# Design review: a minibinder for chorismate mutase

This site on a Rhodobacterales chorismate mutase asks a binder to cover nonpolar side chains interspersed with charges of both signs. Burying its prolines and aliphatic residues is generally favorable, but any charge or backbone group stripped of water along the way needs a new partner.

Target sequence: MTRPGRDETGLHPVPPGEARSLDDIRAGIDGIDRRIIELLALRLAYVHRAADFKSDLGSVPAPERVRAMLDDRAEWAGFVGLSPDFIAPLFAQISEWFIRQQIAHWPDRNPVASESKPDPTPAPGADNRRDAP

Starting binder, 93 residues: SFMKELDEILKEEYKIMLKEMKKGILKSEEEIQKKGEKIAKKIKKRFENFLKHHHRFRKWYRKKFNNIMFRFKHNVKMAPLLLEYYKRKRAKQ

Every structure and binding outcome here is computed, and none is measured.

The binder starts with its third helix across the site. Its Asn67, Phe70, Arg71, His74 and Asn75 face the target stretch from Pro61 to Leu70. Further along, its Lys77, Met78, Leu81, Leu82 and Tyr85 meet target Leu57, Pro61 and the stretch from Glu96 to Pro107. Each round alters the current lead, the best design so far, and is compared with it. All substitutions are in the binder.

Round 1. For this binder, Y14R with N67F is predicted to be binding-neutral. In helix 1, Tyr14 has no steady target contact, whereas Arg14 hydrogen-bonds to the backbone of target Gly58. Phe67 rests against target Arg67, as the asparagine does. Binder Phe70, however, loses target Val66 and Leu70, which may offset the new bond. The starting design remains the lead.

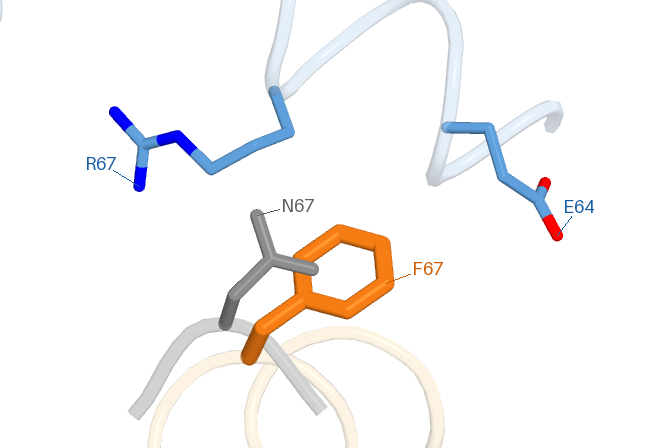
N67F beside target Glu64 and Arg67, with the old side chain in gray, the new one in orange and target residues in blue. Throughout, dashed lines are the polar contacts of just the one model drawn; the text follows the consensus of the predictions, so the two can differ.

Round 2. F70M with H74I makes the binder bind worse in the prediction. In the lead, Phe70 covers target Val66, Arg67 and Leu70, while His74 contacts target Pro61, Pro63 and Val66 and hydrogen-bonds to the Pro61 backbone. The variant cannot be placed reliably, so its contacts are unknown. Losing both rings is a plausible cause, and neither substitution is kept.

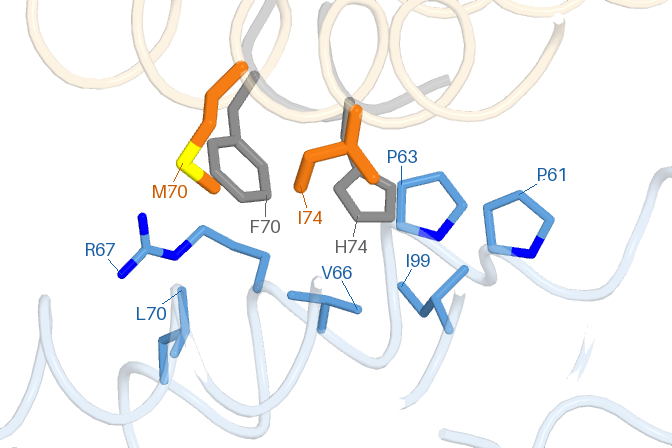
H74I and F70M with target Pro61, Pro63, Val66, Arg67, Leu70 and Ile99.

Round 3. Carrying K19E, the modelled complex appears as stable as the current lead. Neither lysine nor glutamate at this helix 1 position keeps contact with the target, which probably explains why reversing the charge matters so little. Lys19 stays.

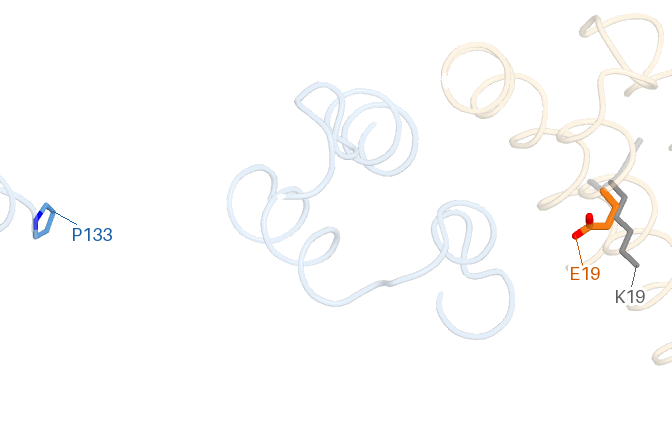
K19E with target Pro133.

Round 4. The R71W variant is expected to bind the target worse. Arg71 lies against target Pro63 and forms a salt bridge with target Glu64. Tryptophan cannot form that ion pair and brings a bulky ring to a charged patch. Either could matter, but the variant's binding mode is too uncertain to tell. The lead is unchanged.

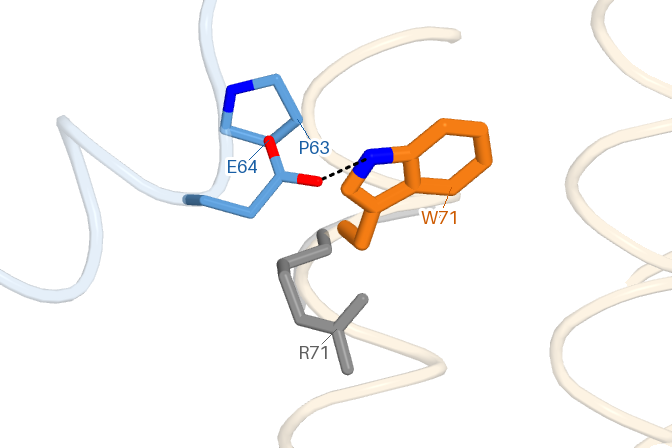
R71W with target Pro63 and Glu64.

Round 5. Against the current lead, K77R with K89I likely ties on predicted binding. Arg77 preserves the salt bridge that Lys77 makes with target Glu96, suggesting that either positive side chain serves. Position 89, near the end of helix 3, has no lasting target contact as lysine or isoleucine. Neither is carried forward.

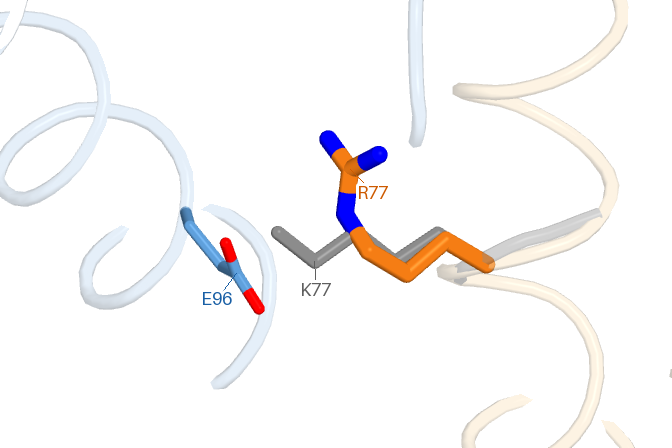
K77R with target Glu96.

Round 6. For this binder, R71D is predicted to help binding. Asp71 stays against target Pro63 but trades the salt bridge with target Glu64 for one with target Arg67. Binder Tyr86 also gains contact with target Leu57. The aspartate sits near the like charge of Glu64, so the new arrangement apparently outweighs that repulsion. R71D enters the lead.

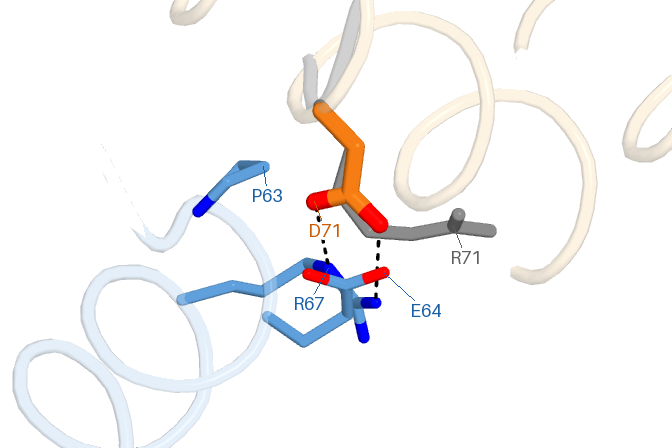
R71D with target Pro63, Glu64 and Arg67.

Round 7. Y14W with F70W gives better computed binding. Like phenylalanine, Trp70 contacts target Val66 and Arg67, but its coverage shifts from target Leu70 toward Pro63. Position 14 only grazes target Gly58 before and after, although binder Leu18 now settles against that glycine. The broader ring at 70 may suit the proline surface, but the effects are not separated. Both tryptophans are carried forward.

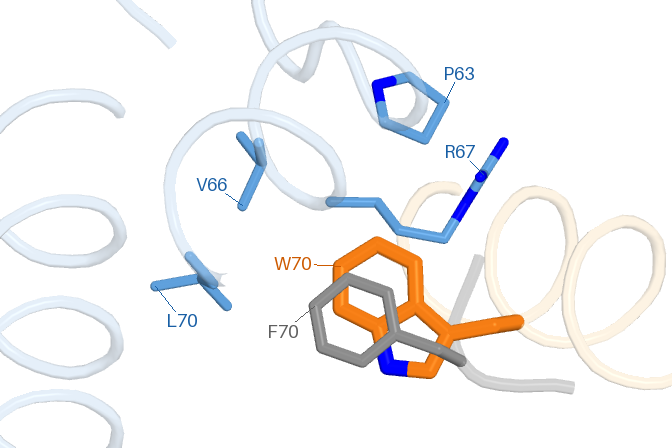
F70W with target Pro63, Val66, Arg67 and Leu70.

Round 8. With L81A and Y86H, the modelled complex appears more stable than the current lead. Ala81 still touches target Arg100 and Ile103, while His86 gives up most of the tyrosine's contact with target Leu57. Elsewhere, binder Lys77 fits more closely against target Glu96, and binder Arg88 gains a hydrogen bond to the backbone of target Ala104. A smaller residue at 81 may let the helix seat better, though it is never tested alone. Both substitutions join the lead.

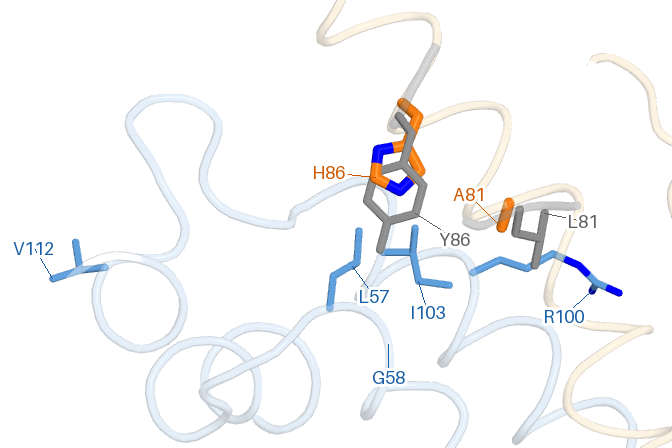
L81A and Y86H with target Leu57, Gly58, Arg100, Ile103 and Val112.

Round 9. The variant with H74V and Y85K is expected to bind far worse. Val74 retains only target Pro63, losing the histidine's other contacts and its backbone hydrogen bond. Lys85 keeps target Leu57 and adds contacts that include a hydrogen bond to the backbone of target Ala104. It loses the tyrosine's contact with target Trp106, however, and binder Arg88 releases Ala104. The additions seem a poor exchange for the rings, and the lead stands.

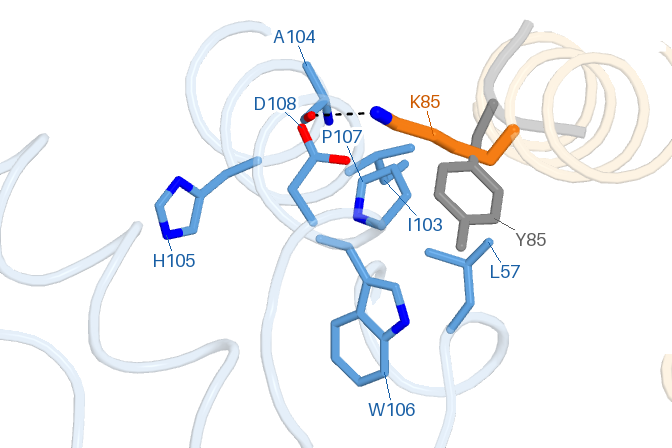
Y85K with target Leu57 and the stretch from Ile103 to Asp108.

Round 10. Against the current lead, N75Y with K77S likely loses on predicted binding, by a wide margin. Tyr75 adds target Pro61 to the asparagine's contact with Pro63. Ser77, short and neutral, forfeits the salt bridge with target Glu96 and only brushes target Arg100. The lost ion pair is a reasonable suspect, although bulk at 75 may contribute. Both are dropped.

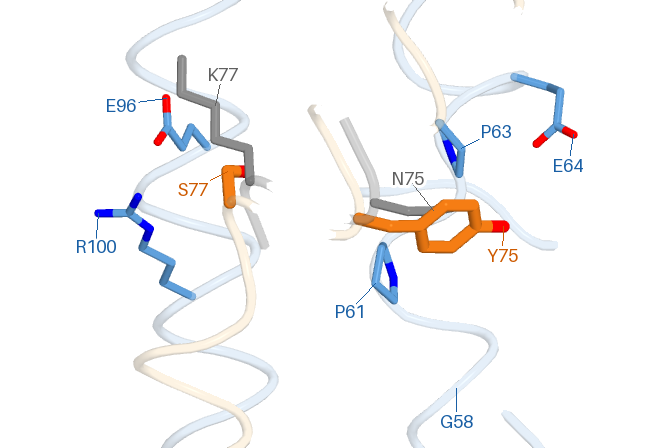
N75Y and K77S with target Gly58, Pro61, Pro63, Glu64, Glu96 and Arg100.

Round 11. H74F is predicted to be binding-neutral. Phe74 cannot hydrogen-bond to the backbone of target Pro61, but it keeps the histidine's packing partners and also reaches target Glu96 and Ile99. Wider packing appears to compensate for the bond. Alongside the isoleucine and valine variants, this suggests that a flat ring is what suits the position. The lead keeps His74.

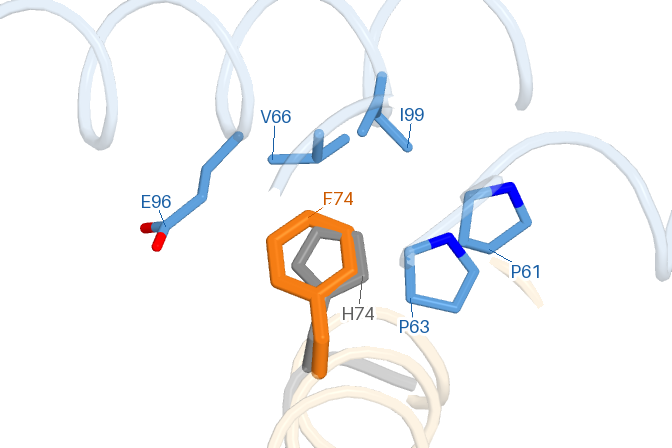
H74F with target Pro61, Pro63, Val66, Glu96 and Ile99.

Round 12. M78R with Y85I makes computed binding far worse. In the lead, Met78 nestles among target Pro61, Glu96 and Ile99, and Tyr85 spans target Leu57 and Trp106. No dependable arrangement emerges for the variant. A charge in largely nonpolar surroundings at 78, the missing ring at 85, or both could be responsible. Neither substitution is retained.

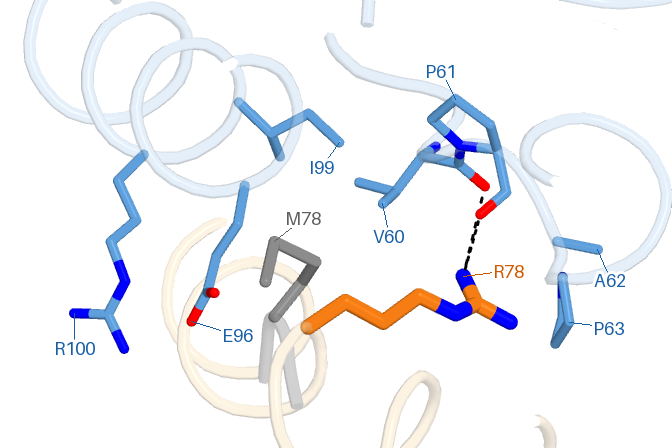
M78R with target Val60 through Pro63, Glu96, Ile99 and Arg100.

Round 13. Carrying N67A and D71M, the modelled complex appears much less stable than the current lead. Ala67 hardly reaches target Arg67, the asparagine's partner. Met71 touches target Pro63 and Glu64 but cannot replace the aspartate's salt bridge with Arg67. Binder Trp70 also loses Pro63, and binder His74 loses target Pro61, hydrogen bond included. Releasing Arg67 may loosen this whole region. The lead is unchanged.

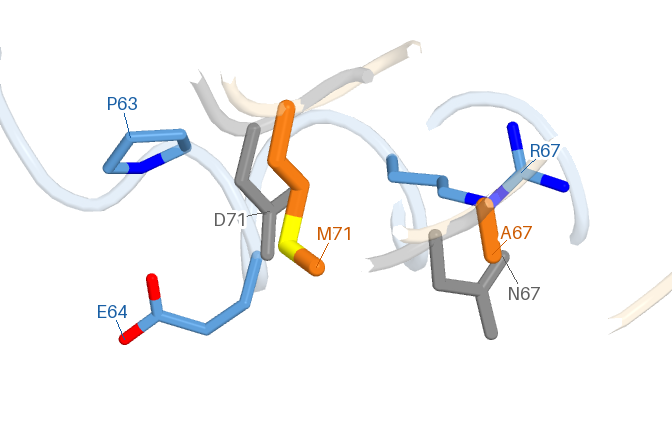
D71M and N67A with target Pro63, Glu64 and Arg67.

Round 14. The variant with L18V and H86Y is expected to bind better. Val18 maintains the leucine's contact with target Gly58, and the return to Tyr86 restores packing against target Leu57. Hydrogen bonds appear from binder Trp14 to the Gly58 backbone and from binder Tyr85 to target Asp108. The smaller valine may let helix 1 approach while tyrosine covers the leucine, but neither earns sole credit. The pair is carried forward.

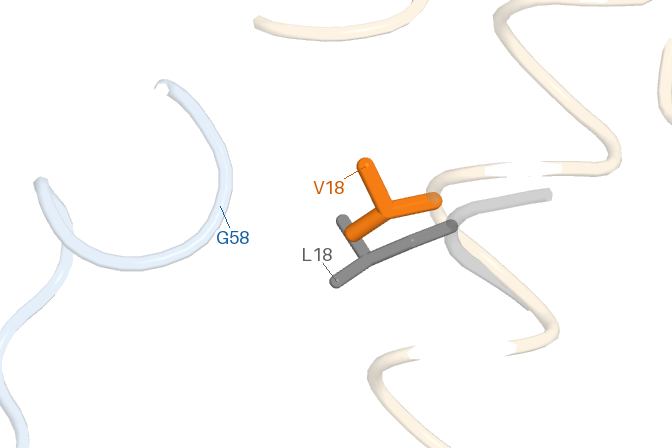
L18V with target Gly58.

Round 15. Against the current lead, L82F with Y85D likely loses heavily on predicted binding. Phe82 adds target Val60 and Pro61 to the leucine's partners, Leu57 and Ile103. Asp85 scarcely meets Leu57 and loses target Trp106 and Asp108, whose charge it could repel. The binder shifts, and its Trp14 and His74 lose their hydrogen bonds to the target backbone. Crowding at 82 or the acid at 85 could drive that movement. Both are discarded.

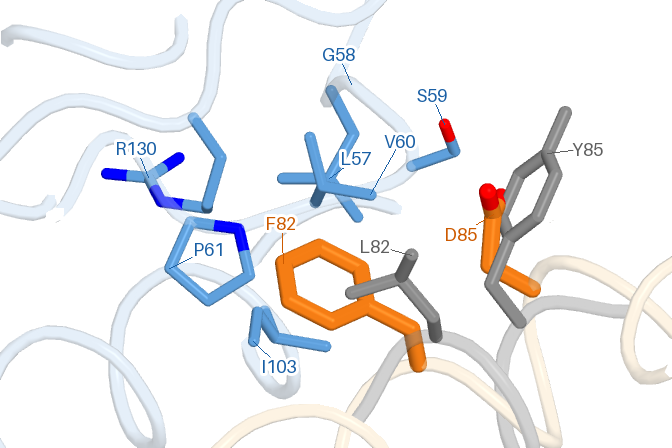
L82F and Y85D with target Leu57 through Pro61, Ile103 and Arg130, with the old binder overlaid on the new pose.

Round 16. For this binder, R88K is predicted to be binding-neutral. Lys88 loses the arginine's hydrogen bond to the backbone of target Ala104 and finds no steady partner. The bond from binder Tyr85 to target Asp108 also disappears. These bonds seem to contribute little, perhaps because water competes for them. Arg88 stays.

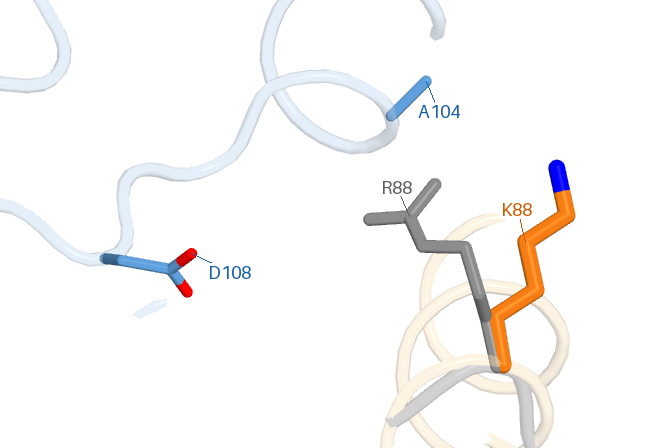
R88K with target Ala104 and Asp108.

Round 17. W14L with N67E gives far worse computed binding. Glu67 keeps the asparagine's contact with target Arg67 and adds a salt bridge, but Leu14 cannot supply the tryptophan's hydrogen bond to target Gly58. Binder Val18 also leaves Gly58, and binder Lys11 loses a salt bridge with target Glu64. Helix 1 may be disengaging, or Glu67 may sit poorly near the binder's own Asp71. The lead stands.

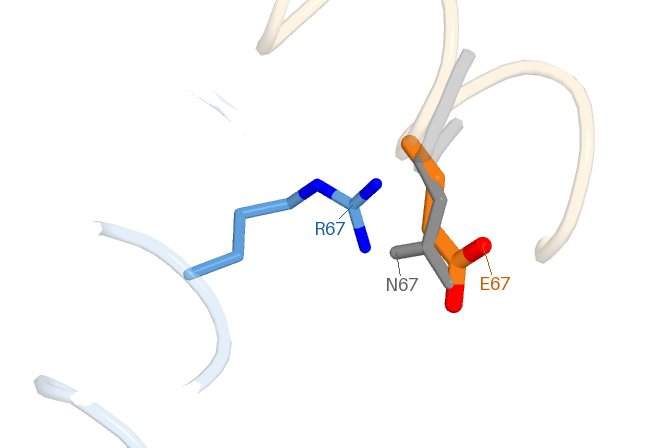
N67E with target Arg67.

The best design overall comes from round 14. It differs from the start by Y14W, L18V, F70W, R71D and L81A, is predicted to bind far better, and has a confidently modelled interface.

Final binder sequence: SFMKELDEILKEEWKIMVKEMKKGILKSEEEIQKKGEKIAKKIKKRFENFLKHHHRFRKWYRKKFNNIMWDFKHNVKMAPALLEYYKRKRAKQ

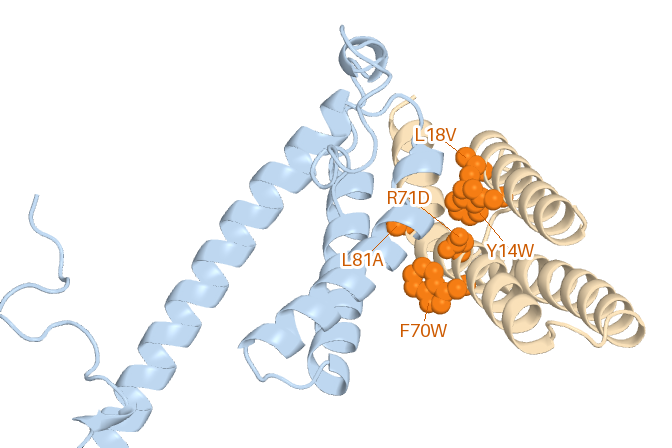
The whole final complex, with the target in pale blue, the binder in pale orange and side chains that differ from the start as orange spheres.

The predictions favor a binder whose third helix lays rings over the target's Pro61, Pro63 and Val66: tryptophan at 70 and histidine or phenylalanine at 74. They favor aspartate at 71 for target Arg67, the only gain traced to a single substitution, and lysine or arginine at 77 for target Glu96. Binder Met78, Ala81 and Leu82 cover the surface around target Ile99 and Ile103, while tyrosines at 85 and 86 meet target Leu57, with Tyr85 also reaching target Trp106. From helix 1, Trp14 and Val18 support the interface at target Gly58. Binder positions 19, 88 and 89 tolerate the changes tried.

The predictions disfavor tryptophan at binder position 71. With less certainty, because these substitutions come in pairs, they also disfavor branched aliphatic residues at 74, methionine at 70 or 71, loss of the charge at 77, arginine at 78, and removal of the ring at 14 or 85. Added bulk at 75 or 82 and an acid at 67 each bring new contacts, yet appear only in variants predicted to bind far worse, so a new contact should be weighed against what the rest of the interface loses.